# Designing an antibody Fv against a STAS domain-containing protein

The target is a STAS domain-containing protein: MTINLPDSPSAPTVDPHWTMSHGDSAFYEIKFTQGTTLNRFLLDEIGSQYCRQNENDRIRVIVHLSGLVDVCPDVAAHLSKAPESTRLALFGNSHVDQVLSGFLMADLSTTKIAKYVTRFDDAIAFLKE

The starting Fv, with each chain numbered sequentially: VH: EVHLVESGGALVKPGGSLKLSCAASGFTFSNIEESWVRQTPDKRLEWVATIRFWVGLGYYPDSVKGQFTISRDNAKNTLYLQMSSLKSEDTAMYYCSIRQRAPMAYWGQGTSVTVSS VL: DVLMTQTPLSLPVSLGDQASISCKSSQSLVFGGGINLLEWYLQKPGQSPKLLVYKASNRLSGVPDRFSGSGSGTDFTLKISRVEAEDLGTYYCFQDLPPPHAFGGGTKLEIK

Folding the sequences together gives this model.
């Protein structure tokens, strides 16, 4: 895996490519700056910040896909290492979002770690399972 | 209830190598961000490495990047710091520190590294 | 990298005094959702540092309420309303933004 991995230690310290907030729901929501590529460095930072902000032992998060333009090939492999109790509601409504959700779930076919949803109520329902 | 014990500190000559260990108990590693912090003789604290648990990437300041490597053995619940090309400015007390979710931070007692000819 | 400046470097006090320690950062420490990623540590002589305050103002469980963290953005303060002997030592602020991280230079709280 050599063509899509940044080798720059400065990527985690540049302007944020993402935000995390807690809306009216019980769950944190992740949003991406428009034009963002998700790589393993960004995934690692998101995971760390989520764990430091989240009081629960289980990972339950809504991921808004609309800012993403690409997902690096090794991201799915890292997501597959998540605990089985993890739930990621991959929220989107465009063809690009649906394609990107497929890249994210490439290695998750045998678990309930992630689900692509187009309605917010479906995201909430999945996180409550 | 979280206990951290560092070991491996020694006197080494400039250019030498050393591997520090931090044995941890009383936590699950699935929630852990783990770090090495050093305290130089002038009492300044310097963060020198962090490993984030899920993806397992190591992060370093420019001062030690390429010189230090953080790693973890999950089976032994042990954190490591591999140090190479040691210089006199690397002389310090080295602490390991574990951050679970807020509001927790746990520190060991430190292990001393002296780099001197 | 984010520079962390603590003042004063040394703070002599009598027991029972109020103490105030300043920490300034070269960049805003506000991250995701308006959270100030600033921590305060105390290192007593012969001991490792111990966390007192996280997210600028939240006391760790077990930390006495005479400790109070405040501030936002680039300017932060730790106050001790009534210094006790066990509060003596060196205080460090720490910025916990995504790496690289940095400590302040320290403030030694000591008896006059």
């Amino acid at each position: 895996m050599t063509i899509n991995l940044p080798d720059s230690p400065s990527a985690p310290t540049v302007d944020p490519h993402w935000t995390m907030s807690h809306g009216d729901s019980a769950f944190y929501e992740i949003k991406f700056t428009q034009g963002t590529t998700l790589n393993r460095f960004l995934l690692d930072e998101i995971g760390s910040q989520y764990c430091r902000q989240n009081e629960n032992d289980r990972i339950r998060v809504i991921v808004h896909l609309s800012g993403l333009v690409d997902v690096c090939p090794d991201v799915a492999a890292h997501l597959s290492k998540a605990p089985e109790s993890t739930r990621l509601a991959l929220f989107g409504n465009s063809h690009v979002d649906q394609v990107l959700s497929g890249f994210l779930m490439a290695d998750l076919s045998t678990t309930k770690i992630a689900k692509y949803v187009t309605r917010f109520d479906d995201a909430i329902a999945f996180l409550k399972e | 209830e979280v206990h951290l014990v560092e070991s491996g500190g020694a006197l080494v000559k400039p250019g030498g190598s050393l591997k520090l260990s931090c044995a941890a108990s009383g936590f699950t590693f699935s929630n852990i961000e783990e770090s090495w912090v050093r305290q130089t003789p002038d009492k300044r604290l310097e963060w020198v490495a962090t490993i984030r648990f899920w993806v397992g990437l190591g992060y370093y300041p420019d001062s030690v990047k390429g010189q230090f490597t953080i790693s973890r053995d999950n089976a032994k619940n042990t954190l490591y710091l591999q140090m190479s090309s040691l210089k006199s400015e690397d002389t310090a007390m080295y602490y390991c520190s574990i951050r679970q979710r807020a509001p927790m931070a746990y520190w060991g007692q430190g292990t001393s590294v002296t780099v001197s000819s | 990298d984010v520079l962390m400046t603590q003042t004063p470097l040394s703070l002599p006090v009598s027991l029972g005094d109020q103490a105030s320690i300043s920490c300034k950062s070269s960049q805003s420490l506000v991250f995701g959702g308006g959270i100030n990623l600033l921590e305060w540590y105390l290192q007593k002589p012969g001991q490792s540092p111990k966390l007192l305050v996280y997210k600028a103002s939240n006391r760790l469980s077990g930390v006495p309420d005479r400790f109070s963290g405040s501030g936002s953005g680039t300017d932060f303060t730790l106050k001790i309303s009534r210094v006790e002997a066990e509060d003596l030592g060196t205080y460090y602020c720490f910025q916990d933004l995504p790496p690289p991280h940095a400590f302040g230079g320290g403030t030694k709280l000591e008896i006059k």

Every structure and every verdict on binding here comes from computation, with no experimental measurement behind it.

## Heavy CDR-H3 and CDR-H2

The first round tries heavy Q100K, which comes out level with the parent sequence in the prediction. Neither glutamine nor lysine keeps hold of the target from this CDR-H3 position. The pose shifts and heavy Asn31 meets target Cys51, but the added charge finds no partner, and the parent sequence stays.

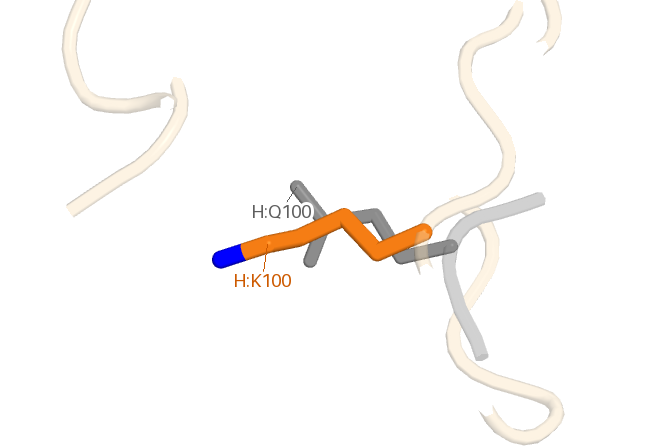
Heavy Q100K has no target residue near enough to draw; close-ups show the old side chain in gray, the new in orange and target residues in blue. Each close-up shows one of several predicted models, with close polar atoms joined by dashes; the text goes by what most predictions agree on, which may be fewer bonds.

Heavy V55Y/R101H is also computed to be neutral and is set aside. In CDR-H2, Tyr55 covers the same target residues as valine: Leu43, Asp44 and His78. In CDR-H3, Arg101 bonds to the backbone of target Asn56 and rests against Asp57, while histidine hydrogen-bonds to Asp57 and the Glu55 backbone. As the pose moves, light Lys55 loses its bond to target Gln53, so gains and losses may cancel.

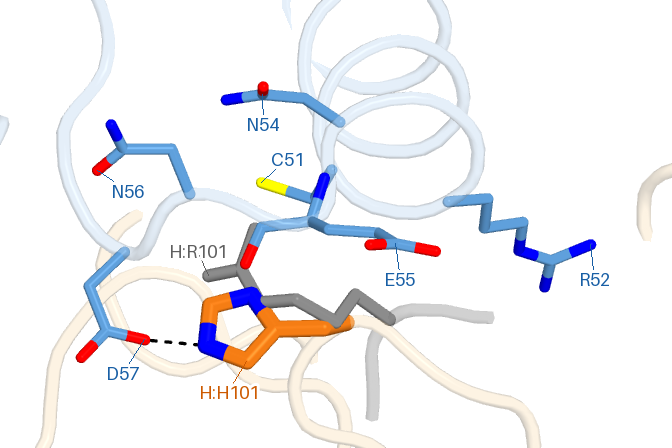
Heavy R101H beside target Cys51, Arg52 and Asn54 through Asp57.

## Light CDR-L2 and heavy CDR-H3

With light K55D, the design is expected to be a much weaker binder. Lys55 in CDR-L2 hydrogen-bonds to target Gln53, whereas the aspartate variant yields no reliable complex. Aspartate is shorter, cannot donate that bond, and may be repelled by the acidic target loop that follows Gln53. Lysine stays.

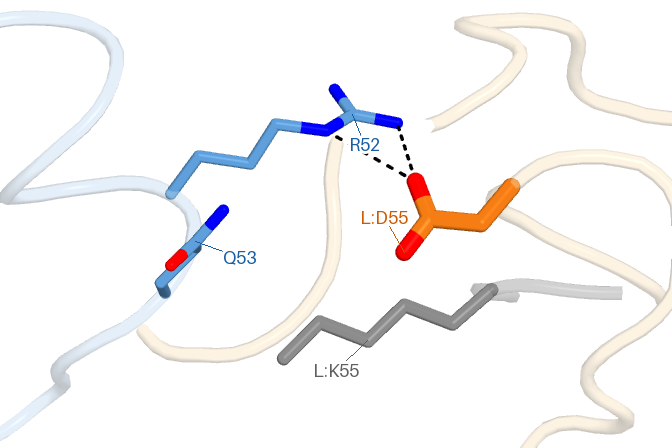
Light K55D with target Arg52 and Gln53.

Heavy A102L leaves predicted binding about the same. Alanine in CDR-H3 only grazes target Arg52, and leucine makes no lasting contact. The extra hydrophobic bulk seems to have nothing to fill, and it is not kept.

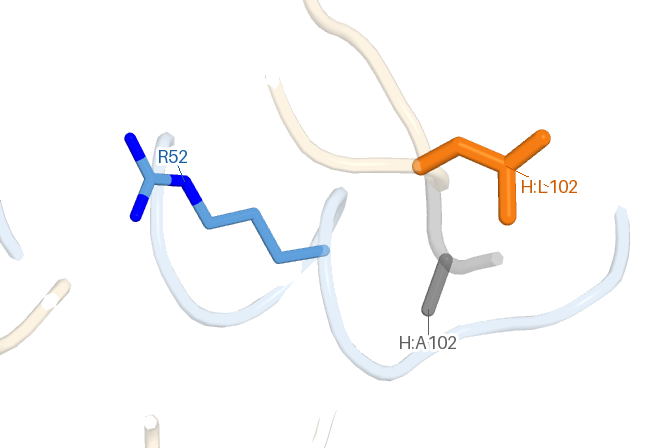
Heavy A102L near target Arg52.

## Heavy CDR-H2 and the Asp44 helix

The next round, heavy Y59S, finishes even with the parent sequence in the prediction. Tyr59 lies against target Asp44 and hydrogen-bonds to it, while serine falls short. In the shifted pose, light Lys55 trades its Gln53 bond for a salt bridge with target Glu55, which may compensate. Tyrosine is retained, though it appears dispensable.

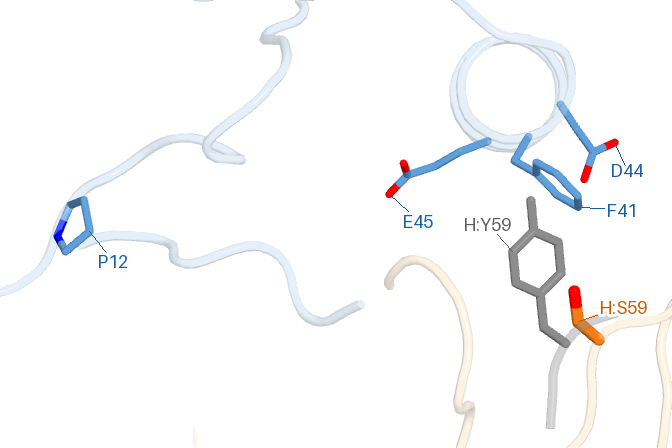
Heavy Y59S with target Pro12, Phe41, Asp44 and Glu45.

Heavy R52T comes out ahead in the prediction. The arginine lies along target Asp44 and Ser48, bonding to Ser48; threonine instead offers its hydroxyl to Asp44. The Fv resettles, with light Tyr54 against target Glu55 and light Lys55 again exchanging Gln53 for the Glu55 salt bridge. That exchange also accompanied the neutral Y59S, so it is unlikely to be the whole explanation. A compact polar side chain probably fits this helix face better. R52T joins the parent sequence.

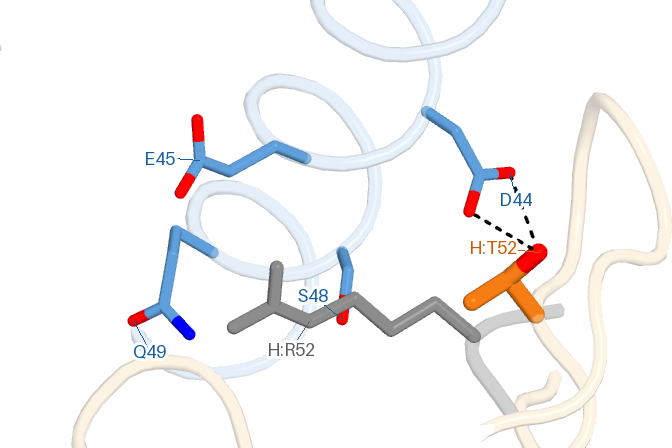
Heavy R52T with target Asp44, Glu45, Ser48 and Gln49.

Heavy W54S is computed to be strongly unfavorable and is dropped. Trp54 nestles among target Leu43, Gly47, Leu79 and Ala82, and with serine no dependable pose emerges. Glycine and alanine leave room for a broad ring, which suggests that tryptophan is a hydrophobic anchor that a small polar residue cannot replace.

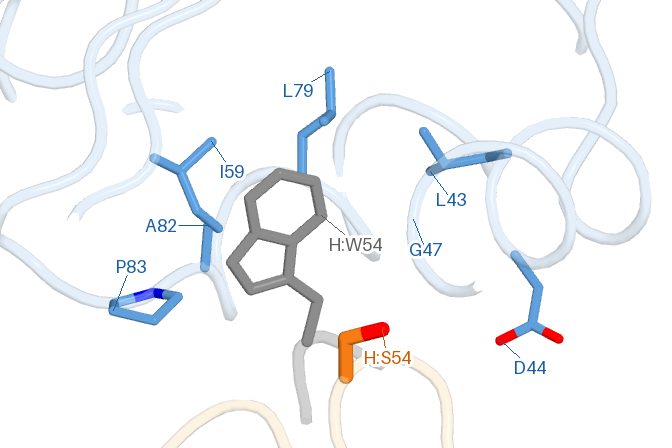
Heavy W54S among target Leu43, Asp44, Gly47, Ile59, Leu79, Ala82 and Pro83.

## Light CDR-L3 and CDR-L1

For light D96N, the prediction is essentially unchanged. Asp96 in CDR-L3 forms a salt bridge with target Arg52. Asparagine gives up the charge but stays against Arg52, and the backbones of light Asn96 and Leu97 hydrogen-bond to it. These bonds may stand in for the salt bridge. The parent sequence keeps aspartate.

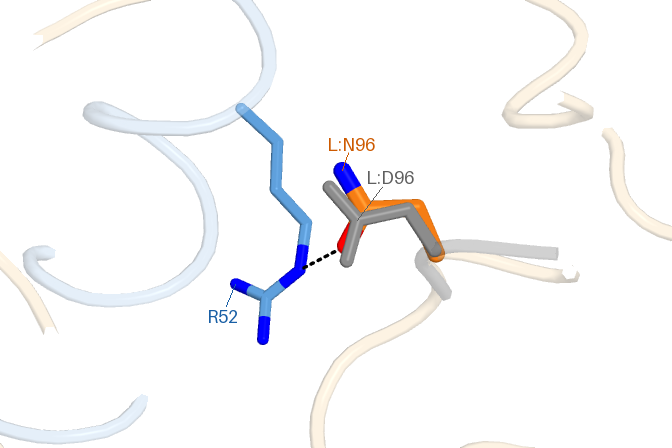
Light D96N with target Arg52.

Light F31D falls behind in the prediction and is discarded. Phe31 in CDR-L1 leans on target Trp18 and Gln49, and aspartate holds neither. The pose changes, and heavy Glu33 loses its salt bridge to target Arg52. A small charged group is probably a poor substitute for a ring beside tryptophan.

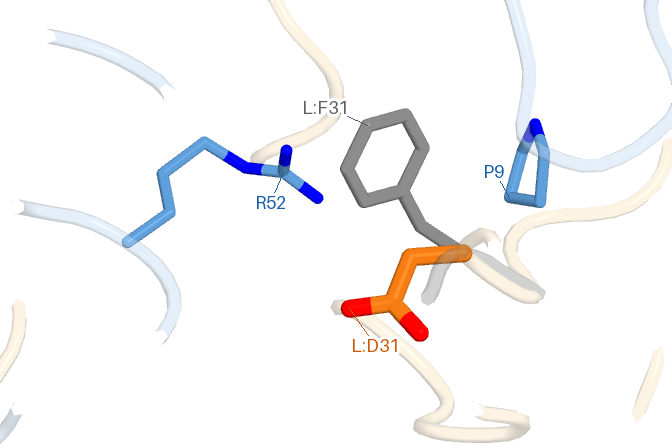
Light F31D with target Pro9 and Arg52, the old binder laid onto the new pose.

The pair light G33N/P99R is expected to make a stronger binder and is carried forward. In CDR-L1, Gly33 shares a backbone hydrogen bond with target Met20, whereas Asn33 sits against Ser21. In CDR-L3, Pro99 has no regular partner, but arginine reaches target Ser48 with a hydrogen bond, despite the like charge of nearby Arg52. The shifted pose also lets the heavy Trp54 backbone bond to target His78. Neither replacement is tested alone, so the credit cannot be divided.

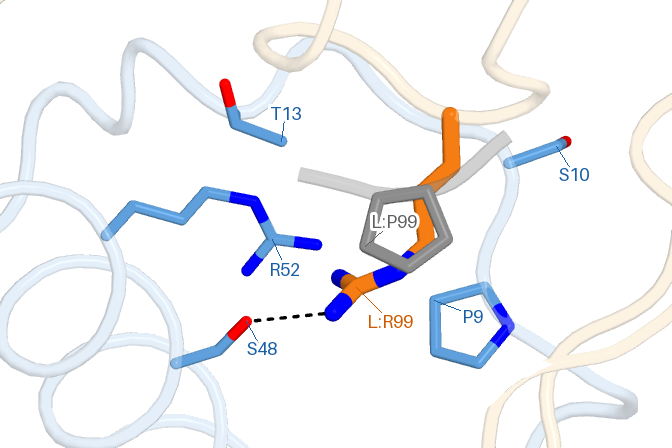
Light P99R with target Pro9, Ser10, Thr13, Ser48 and Arg52.

Next door in CDR-L1, light G32S is computed to be favorable. Glycine brushes target Met20, and serine merely brushes Thr19. The clearer change is at light Asn33, which now hydrogen-bonds to target Gln53 and the Met20 backbone, while light Phe31 leaves Gln53. Serine is less flexible than glycine and may steady the loop so that its neighbor can bond. It enters the parent sequence.

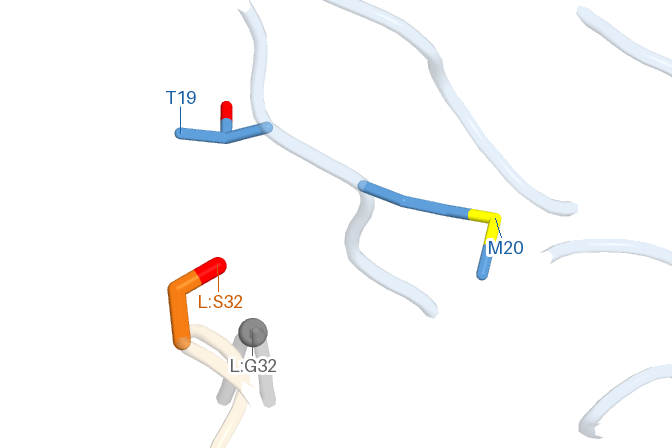
Light G32S beside target Thr19 and Met20.

## The CDR3 loops and target Arg52 to Asp57

Combining heavy R101N with light D96N comes out ahead in the prediction, and both are kept. Heavy Arg101 stretches across target Glu55 to Asp57, forming a salt bridge with Asp57; asparagine instead hydrogen-bonds to Asn54 and the Asn56 backbone. Light Asn96 gives up aspartate's salt bridge to target Arg52 but keeps its backbone bond, and light Leu97 adds another. Heavy Glu33 also loses its Arg52 salt bridge.

Well-placed neutral hydrogen bonds may outweigh exposed charge pairs here. The earlier tie for D96N hints at a role for R101N, but the parent sequence has changed since, so neither replacement can claim the gain.

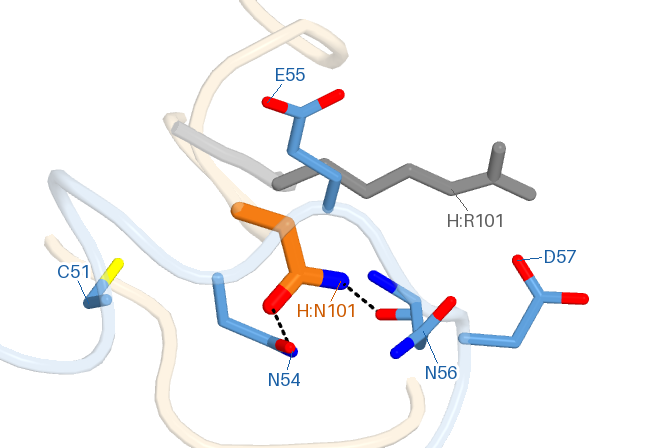
Heavy R101N with target Cys51 and Asn54 through Asp57.

Heavy P103R makes no real difference to predicted binding and is not adopted. Pro103 in CDR-H3 rests against target Glu55. Arginine does too, adding a hydrogen bond to its backbone but no salt bridge. The new bond may simply offset the loss of proline's rigidity.

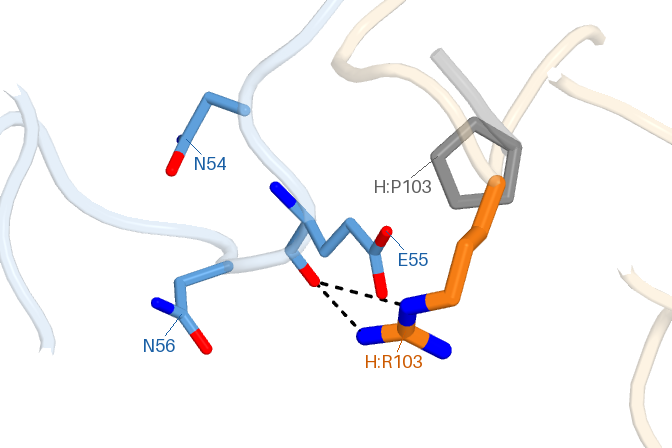
Heavy P103R with target Asn54, Glu55 and Asn56.

A round pairing heavy A105V with light P98T is computed to be neutral. Heavy position 105 stays clear of the target as either alanine or valine. Light Pro98 has no stable contact by now, and threonine only skims target Pro12. Both seem too peripheral to matter, and the parent sequence stands.

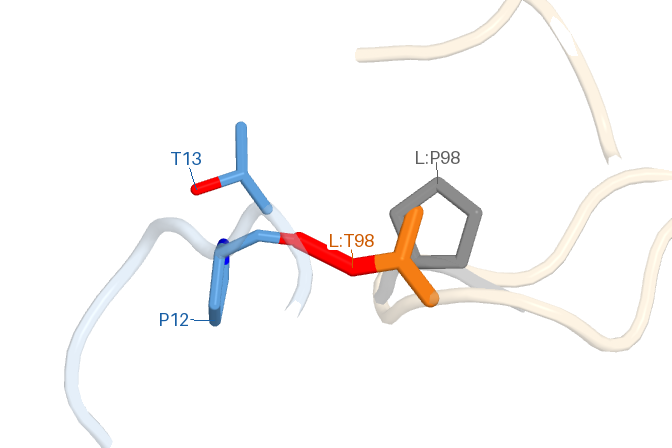
Light P98T near target Pro12 and Thr13, the old binder laid onto the new pose.

With heavy P103E/light F31Q, the design is expected to be a weaker binder, so neither replacement is kept. Glutamate swaps proline's contact with target Glu55 for a close approach of like charges. Light Gln31 hydrogen-bonds to target Gln49 but abandons the ring's contacts with Trp18 and Met20. Either could be responsible, though the result agrees with F31D.

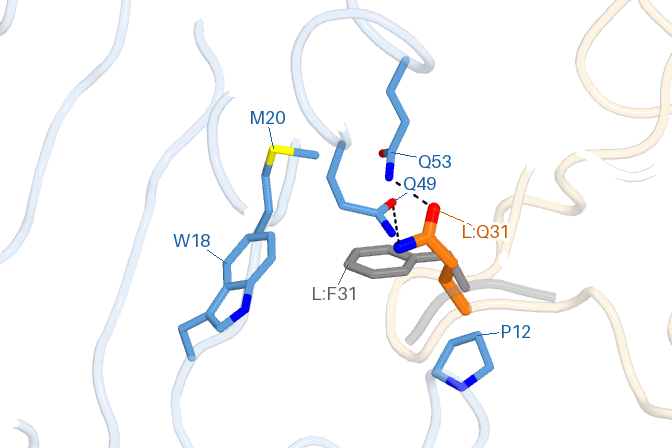
Light F31Q with target Pro12, Trp18, Met20, Gln49 and Gln53.

## What this target wants

The best design carries heavy R52T/R101N and light G32S/G33N/D96N/P99R. It comes out far ahead of the start in the prediction, with a confidently modelled interface.

Its sequence: VH: EVHLVESGGALVKPGGSLKLSCAASGFTFSNIEESWVRQTPDKRLEWVATITFWVGLGYYPDSVKGQFTISRDNAKNTLYLQMSSLKSEDTAMYYCSIRQNAPMAYWGQGTSVTVSS VL: DVLMTQTPLSLPVSLGDQASISCKSSQSLVFSNGINLLEWYLQKPGQSPKLLVYKASNRLSGVPDRFSGSGSGTDFTLKISRVEAEDLGTYYCFQNLPRPHAFGGGTKLEIK

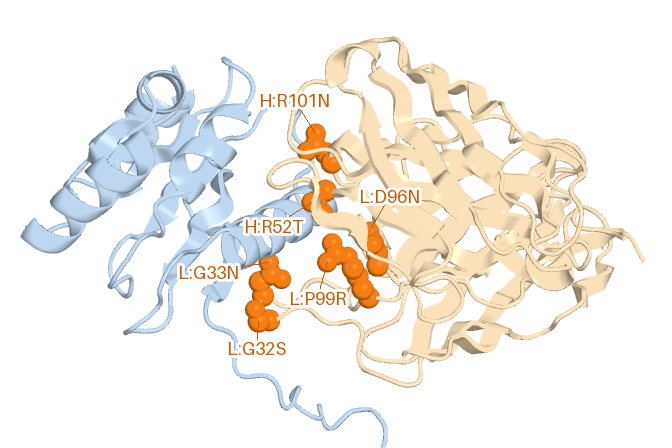
The whole final complex, target in pale blue and binder in pale orange, with side chains that differ from the start as orange spheres.

The predictions favor large aromatic side chains at both ends of the site: heavy Trp54 against target Gly47, Leu79 and Ala82, and light Phe31 against target Trp18 and Met20. They also favor keeping light Lys55, long and positive, beside target Gln53 and Glu55.

Elsewhere, compact polar residues do well in the models: threonine at heavy 52 for target Asp44, and serine at light 32, apparently supporting Asn33. Light Asn33/Arg99 and heavy Asn101/light Asn96 are supported as pairs, supplying hydrogen bonds around target Met20, Ser48 and Arg52 to Asn56. Salt bridges to target Arg52 appear optional.

The predictions argue against trading either aromatic anchor for a smaller polar residue, and against acidic side chains near target Glu55, at light 55 and possibly heavy 103. Added charge or bulk at positions with little reach to the target, such as heavy 100, 102 and 105, brings no computed benefit.